Sequence changes in a designed minibinder against a bacterial pyrophosphokinase

The target was 2-amino-4-hydroxy-6-hydroxymethyldihydropteridine pyrophosphokinase from Sphingomonadaceae, an enzyme of folate biosynthesis. The site posed a mixed chemical problem. Nonpolar target residues such as C132, V166, F150 and V151 called for greasy side chains, yet they lay among many basic residues (R29, R87, K147, R148, R177, R180) and a few acidic ones (D122, D124, E144). A binder therefore had to bury nonpolar surface and also place its charges correctly. Every structure and every outcome described here was calculated, and none was measured in the laboratory.

Target sequence: MAKTSESGKKAGAKASKKKPAPRAQAKTRYLIALGSNRYRQGPPRRMIGRAIKALEKAGLDVKARSPVIATDPLGPGTRRYANAAIRAKSDLSPPELLTLCKKIEHKLGRRSGRRWGDRAIDLDLILWSGGCWSGEALTLPHPEFRKRGFVLDPLAAIAPRWRDPVTGLTVRHLRHRLRRNIPVDRRGNHP

The starting binder had 63 residues: an N-terminal loop, helix 1, a connecting loop and helix 2.

Starting binder sequence: DDPESVPLLSPEERREFWKKVLEHHYETLEKYGPSFLSPDPLSREELKKSMEEMLKEAEEIMQ

Backbone model:
């Protein structure tokens, strides 16, 4: 039985080499996670929508939005979380996009006095089509995204085949791997 | 529009990148606190162990 993998498509090379004249900055793609667990001007899912609109108004070309996932509070007295992800194109570098995201977080009410439980919205860069970035208070891919179902689920909805350059696994594979490692009963309950 | 062709790091590049992650991520958490992505951050040891296991599995898959 023959096999068929083939055909890489590459056609004859041709390189027409243009002498290092590419000056136009090519846009790259980003996966960005959004999360909210505080009311500021409405419920957390509304905050996610406002953050996405603010990114678009600042010029980010949003190509896909995941559904918003609501999760139960972590314990008594805590608020419900809302999580989502977007896929976007931008000519901003990773640190420039981080700066924009931090600006939007501040505009929408990031509080500096209470660190962990007093945030209206968080925007985190997760993956970049340029590969890896490390420096200037930013690491891509984000170091903890592979361990967080509330990140992988929305990412898988909008970019399941996106490869993590560090592991070589796609978002779909990473999500599947995480789900196999969570101890659950037949009804999906967790201890 | 999933980019399947993002270049993979070599095994040595993965290890070098991960060293930077272990240094940089925890400094960022100390300066700015955790985000919703890291409300209960993994310790350095937990993150290191998790990544080592994941890279081993990925190498077996990518063969």
């Amino acid at each position: 039985m023959a096999k068929t993998s083939e055909s890489g498509k590459k056609a004859g090379a041709k390189a027409s080499k243009k002498k290092p004249a590419p000056r136009a900055q090519a846009k790259t793609r980003y996966l960005i996670a959004l999360g909210s667990n505080r009311y500021r001007q409405g419920p957390p899912r509304r905050m996610i929508g406002r953050a996405i609109k603010a990114l678009e108004k600042a010029g980010l070309d949003v190509k896909a939005r995941s559904p918003v996932i609501a999760t139960d509070p972590l314990g008594p007295g805590t608020r419900r979380y809302a999580n989502a992800a977007i896929r976007a194109k931008s000519d901003l570098s990773p640190p420039e996009l981080l700066t924009l995201c931090k600006k939007i977080e501040h505009k929408l009410g990031r509080r500096s006095g209470r660190r962990w439980g007093d945030r209206a919205i968080d925007l985190d860069l997760i993956l970049w089509s340029g590969g890896c970035w490390s420096g200037e208070a930013l690491t891509l891919p984000h170091p903890e995204f592979r361990k967080r179902g509330f990140v992988l689920d929305p990412l898988a909805a909008i970019a399941p085949r996106w490869r993590d350059p560090v592991t070589g696994l796609t978002v779909r594979h990473l999500r599947h791997r995480l789900r196999r490692n969570i101890p659950v009963d037949r009804r999906g309950n967790h201890p | 529009d999933d980019p399947e062709s993002v270049p993979l790091l070599s095994p040595e590049e993965r290890r070098e990148f991960w060293k930077k992650v272990l240094e940089h991520h925890y400094e960022t958490l100390e300066k700015y606190g955790p985000s919703f992505l890291s409300p209960d951050p993994l310790s350095r040891e937990e993150l290191k162990k998790s990544m080592e296991e994941m890279l081993k599995e990925a190498e077996e898959i990518m063969q």

1. The first variant carried L37->V, in the connecting loop, and was predicted to bind better than the parent sequence. L37 had packed against the target's D124, I126, H142 and V151, and its backbone had hydrogen-bonded to R148. V37 kept all of this except the contact with I126. The smaller side chain perhaps suited the pocket better, though the contacts alone do not explain the gain. V37 entered the parent sequence.

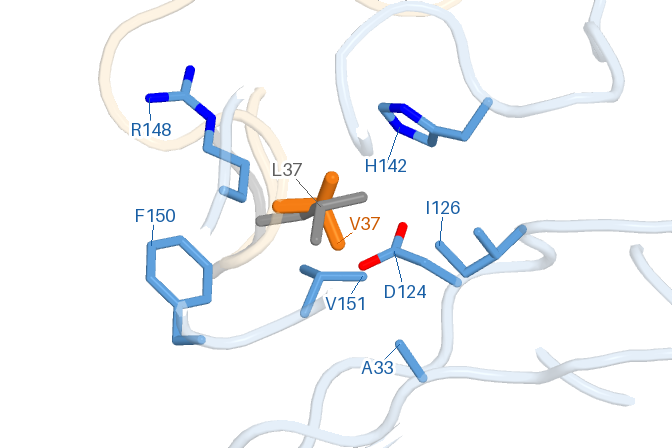
Close-up of L37->V with the old side chain in gray, the new one in orange and target residues, including D124, H142 and V151, in blue. Here and below, any dashes link polar atoms that lie close in one sampled model; a bond that most other predictions lack is treated as absent in the text.

2. The next variant combined V21->I and H25->I in helix 1 with L42->W in the connecting loop. The calculation disfavored it strongly. In the parent sequence, V21 packed on the target's T139 and P143, H25 packed on P143 and E144 and hydrogen-bonded to E144, and L42 rested on E144 while its backbone bonded to the same residue. The variant gave no reliable complex from which new contacts could be read. Isoleucine cannot replace histidine's hydrogen bond, which may have contributed, but the three mutations were not separated. The parent sequence stayed unchanged.

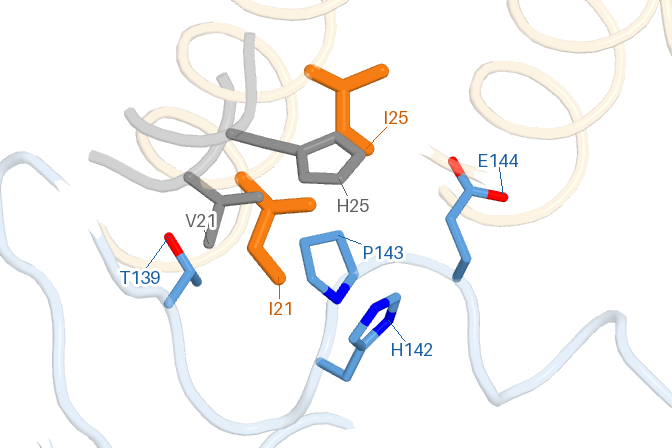
Close-up of V21->I and H25->I, with target residues T139, H142, P143 and E144.

3. H24->N and T28->Y in helix 1 were joined with E53->P in helix 2, and predicted binding was essentially unchanged. N24 kept H24's hydrogen bond to the target's S134 and added packing on G135. T28 had bonded to the backbone of A137 and L138; Y28 instead reached K102 and D124 and packed on L98 and A137. Position 53 made only slight contact with R177 before and after, while nearby E57 lost its salt bridge with R180. New polar contacts may have offset lost ones. The mutations were not carried forward.

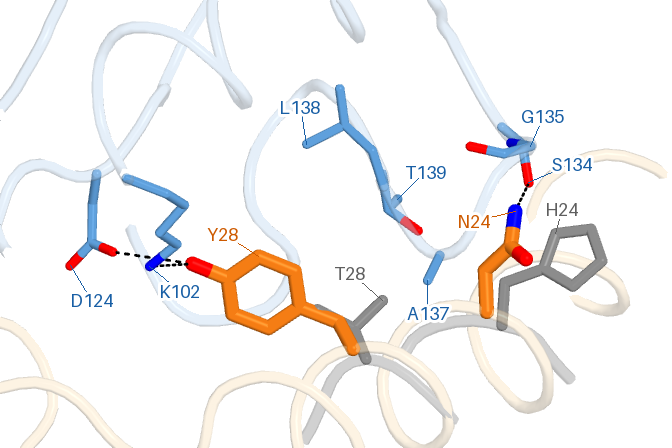
Close-up of H24->N and T28->Y, with target residues including K102, D124, S134 and A137.

4. E27->V in helix 1 was combined with E53->A and E57->R in helix 2, and this variant was predicted to bind worse. E27 had no lasting contact, whereas V27 packed on the target's E136. Residue 53 again met R177 only marginally. E57 had formed salt bridges with R177 and R180; R57 placed a positive charge beside those two arginines. That repulsion is a plausible cause, although no variant tested it alone. The parent sequence was retained.

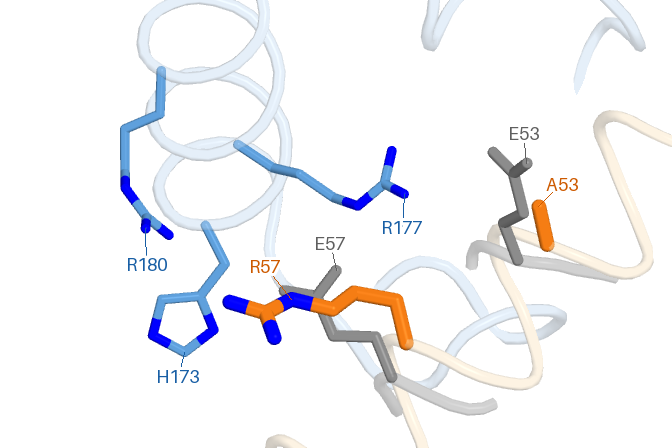
Close-up of E53->A and E57->R, with target residues H173, R177 and R180.

5. P7->T in the N-terminal loop and D40->Q in the connecting loop left the modelled interaction about as strong as before. Residue 7 touched the target's P165 only lightly in either form. D40's backbone had hydrogen-bonded to R148, and Q40 lost that bond, keeping slight contact with E144 and R148. Elsewhere, L8 packed on G168, W18 packed on V166 and S38 bonded to E144, which may have compensated. Neither mutation was kept.

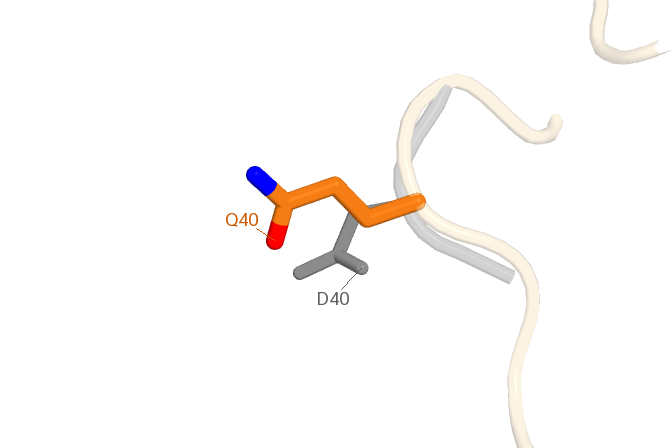
Close-up of D40->Q, where no target residue is close enough to be drawn.

6. Three helix 1 mutations, F17->M, H24->V and Y32->E, produced no clear change in predicted binding. F17 had packed on the target's C132, S134, P141 and V166; M17 kept C132 and V166. V24 exchanged a hydrogen bond to S134 for packing on S134, G135 and T139. E32 gave up Y32's contacts with L98 and K102 and its backbone bond to R119. New packing by W18 on P143 and V166 possibly balanced these losses. The parent sequence remained in place.

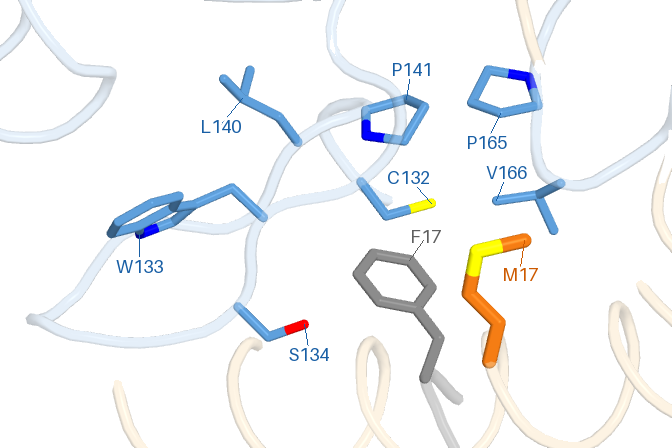
Close-up of F17->M, with target residues including C132, S134, P141 and V166.

7. S35->W, F36->L and P41->H, all in the connecting loop, made a variant that was predicted to bind far worse. S35 had packed on the target's D122 and hydrogen-bonded to D124; W35 packed on K102 and D124 without that bond. F36 had filled a surface formed by A33, L34, G35, N83, D122 and F150, whereas L36 kept only D122's neighbor D124, H142, F150 and V151. H41 gained packing on W116, and V37 lost its backbone bond to R148. Losing the broad aromatic contact probably hurt, but the three effects cannot be separated. None of the mutations was adopted.

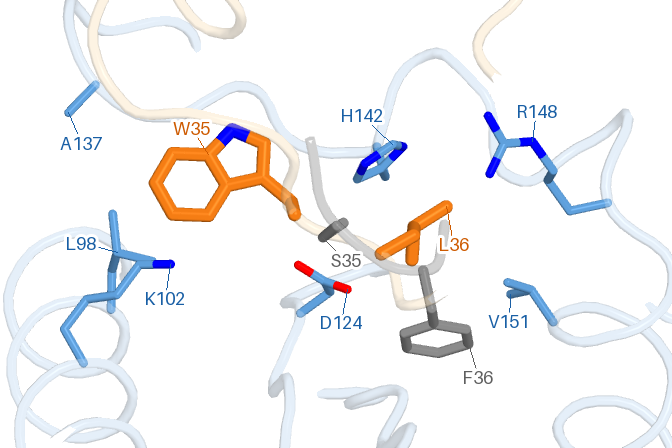
Close-up of S35->W and F36->L, with target residues including K102, D124, H142 and V151.

8. S50->D, in helix 2, was tested alone and left predicted binding about level. S50 had packed on the target's K147; D50 still did so and added a salt bridge with it. Opposite charges suit each other here, yet the new bridge brought no visible benefit in the calculation. S50 was retained.

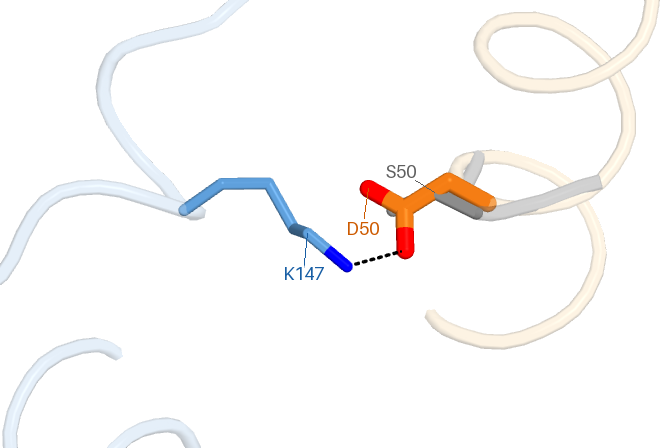
Close-up of S50->D, with target residue K147.

9. D40->E was paired with S50->E, and the calculation again saw no real difference. E50 packed on the target's K147 and formed a salt bridge with it, much as D50 had. E40 lost the backbone bond to R148 and only grazed E144 and R148, while L55 lost its contact with V166. The gained charge pair may have been offset by these losses. The parent sequence did not change.

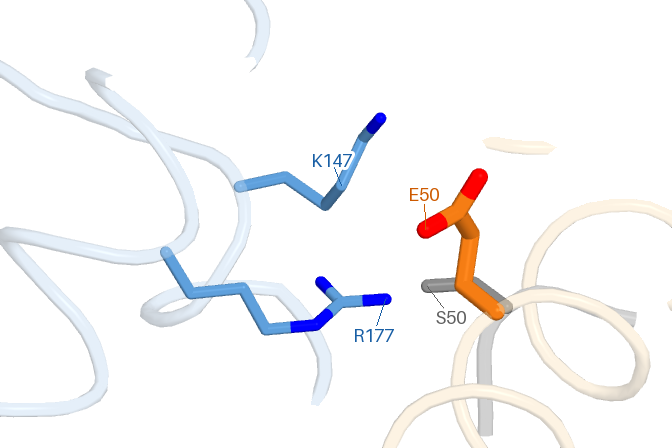
Close-up of S50->E, with target residues K147 and R177.

10. D1->E and P3->G, both in the N-terminal loop, gave a variant with predicted binding similar to the parent's. E1 acquired a backbone hydrogen bond to the target's R87. P3 had packed on R29, while G3, lacking a side chain, made only faint contact with R161 and W162. New salt bridges joined D2 to R161 and E4 to R29. These acidic residues matched the basic surface, but the overall prediction did not move. Both mutations were set aside.

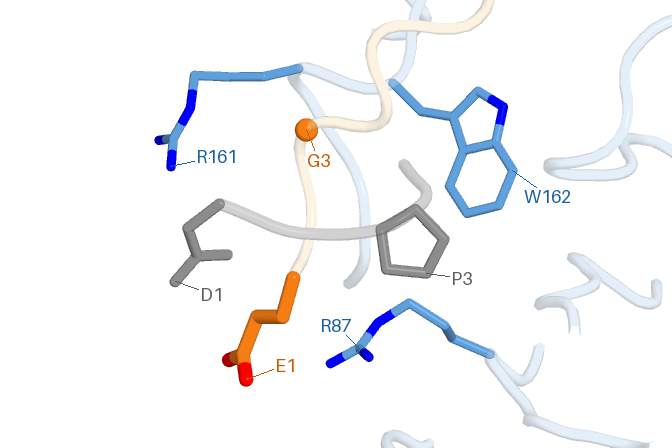
Close-up of D1->E and P3->G, with the old binder laid onto the new pose and target residues R87, R161 and W162.

11. P39->R, a lone mutation in the connecting loop, was favored by the calculation. P39 had made only slight contact with the target's R148. R39 hydrogen-bonded to Y81, and its backbone bonded to R148, although its charge also lay near the like-charged R119. The longer, polar side chain probably gained more at Y81 than it lost beside R119. The prediction rose even though F36 lost its packing on N83 and its backbone bond to D122. R39 joined the parent sequence.

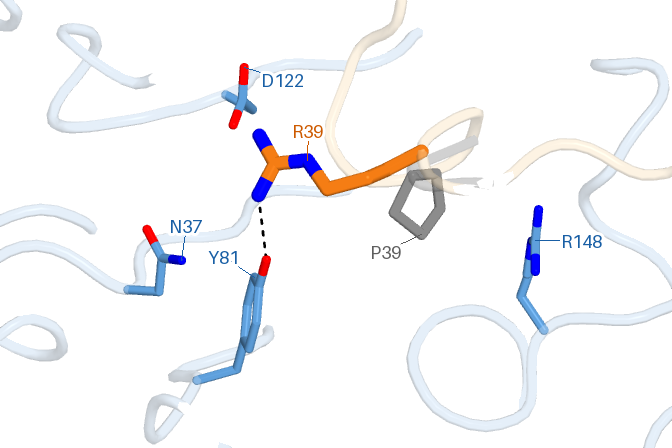
Close-up of P39->R, with target residues N37, Y81, D122 and R148.

12. L8->V, in the N-terminal loop, scarcely altered the predicted binding. L8 had packed on the target's G168; V8 packed on G168 and R163. Both side chains are nonpolar and similar in size, which fits the flat result. L8 stayed.

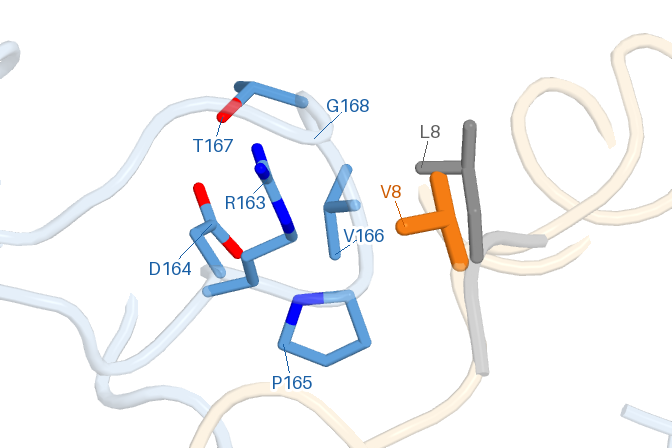
Close-up of L8->V, with target residues including R163, V166 and G168.

13. S5->D in the N-terminal loop and D40->E in the connecting loop together gave stronger predicted binding. Residue 5 had no lasting contact in either form. E40 kept D40's backbone bond to the target's R148 and added packing on L74 and G75, which its longer side chain may have made possible. M51 also gained contacts with R146, V166 and T167. The two mutations were not tested separately in this parent, so the gain belongs to the pair. Both were carried forward.

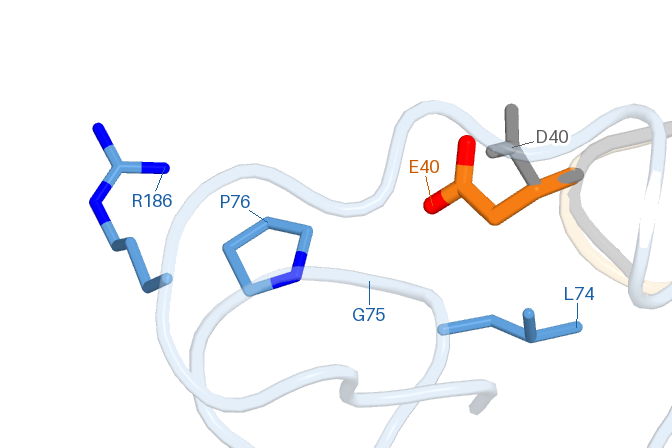
Close-up of D40->E, with target residues L74, G75, P76 and R186.

14. P3->G and S10->P in the N-terminal loop, with V21->L in helix 1, formed a variant that was predicted to bind better. P3 had packed on the target's R161 and W162; G3 instead made a backbone-to-backbone hydrogen bond with R163. Residue 10 had no lasting contact before or after, and L21 packed on T139 and P143 just as V21 had. D5 now formed a salt bridge with R29, an attraction that may have helped, while R39 lost its bond to Y81. No single mutation can be credited. All three entered the parent sequence.

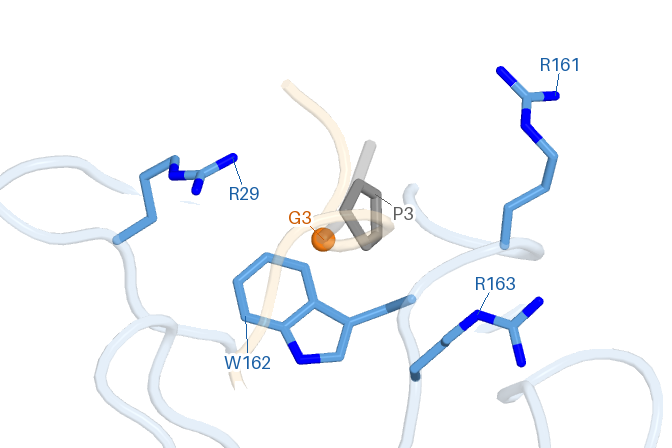
Close-up of P3->G, with target residues R29, R161, W162 and R163.

15. F17->M in helix 1 and S50->D in helix 2 came together, and the modelled interaction grew stronger. F17 had packed on the target's C132 and V166, and M17 kept only C132. D50 retained the packing on K147 and formed salt bridges with both K147 and R177. An acid between two bases is a reasonable source of the gain, but the pair was not split in this parent. Both mutations were kept.

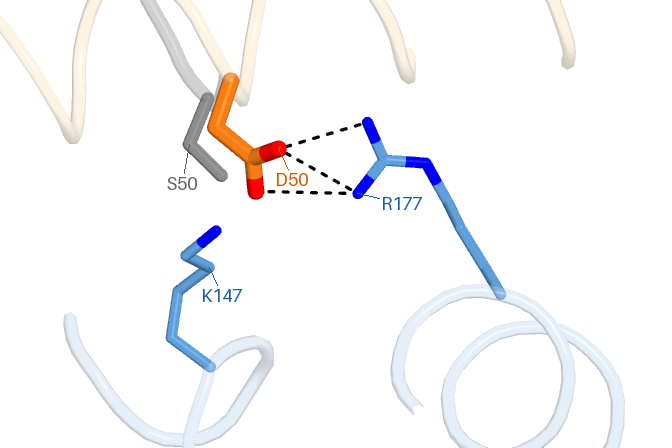
Close-up of S50->D, with target residues K147 and R177.

16. L22->S in helix 1 and E40->Q in the connecting loop left predicted binding about where it was. Residue 22 had no lasting target contact in either form. Q40 reproduced E40's packing on the target's L74 and its backbone bond to R148. The negative charge at position 40 therefore seems unnecessary for these contacts. The parent sequence stood.

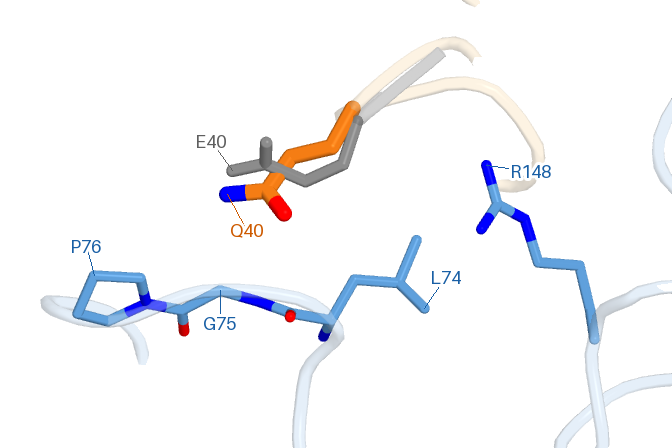
Close-up of E40->Q, with target residues L74, G75, P76 and R148.

The parent sequence left standing was the best design overall. It carried P3->G, S5->D, S10->P, F17->M, V21->L, L37->V, P39->R, D40->E and S50->D, and was predicted to bind far better than the starting binder.

Final binder sequence: DDGEDVPLLPPEERREMWKKLLEHHYETLEKYGPSFVSREPLSREELKKDMEEMLKEAEEIMQ

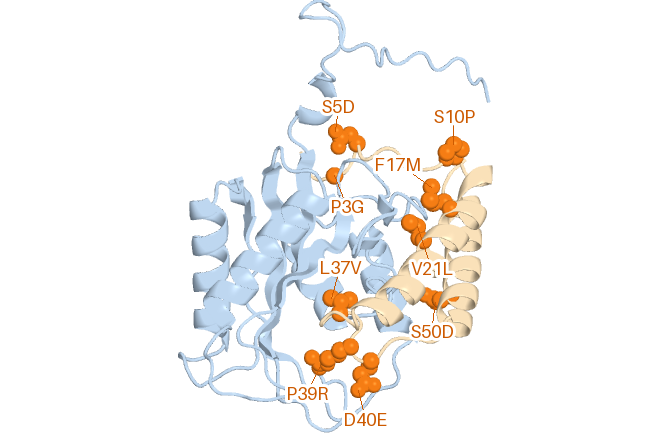
The whole final complex, with the target in pale blue, the binder in pale orange and side chains that differ from the start as orange spheres.

Taken together, the predictions favor a binder with a nonpolar core and acidic edges. Nonpolar side chains suit positions 8, 9, 17 and 21, which face target residues such as G168, V166, C132 and T139; leucine and valine were interchangeable at 8, and methionine was tolerated at 17. In the connecting loop, F36 covers a broad surface around A33, G35 and F150, and valine at 37 is favored over leucine. Arginine at 39 is favored over proline, near L74 and Y81. Position 40 is forgiving: glutamate arrived in a favored pair, but glutamine kept its contacts.

Acids fit where the target is basic: D1 and D5 near R29, D50 near K147 and R177, and E57 near R177 and R180. An added salt bridge is no guarantee, since S50->D alone changed little. The predictions advise against placing a positive charge at 57, and against the combined replacements at 35, 36 and 41 or at 21, 25 and 42, although the harmful member of each group remains unknown.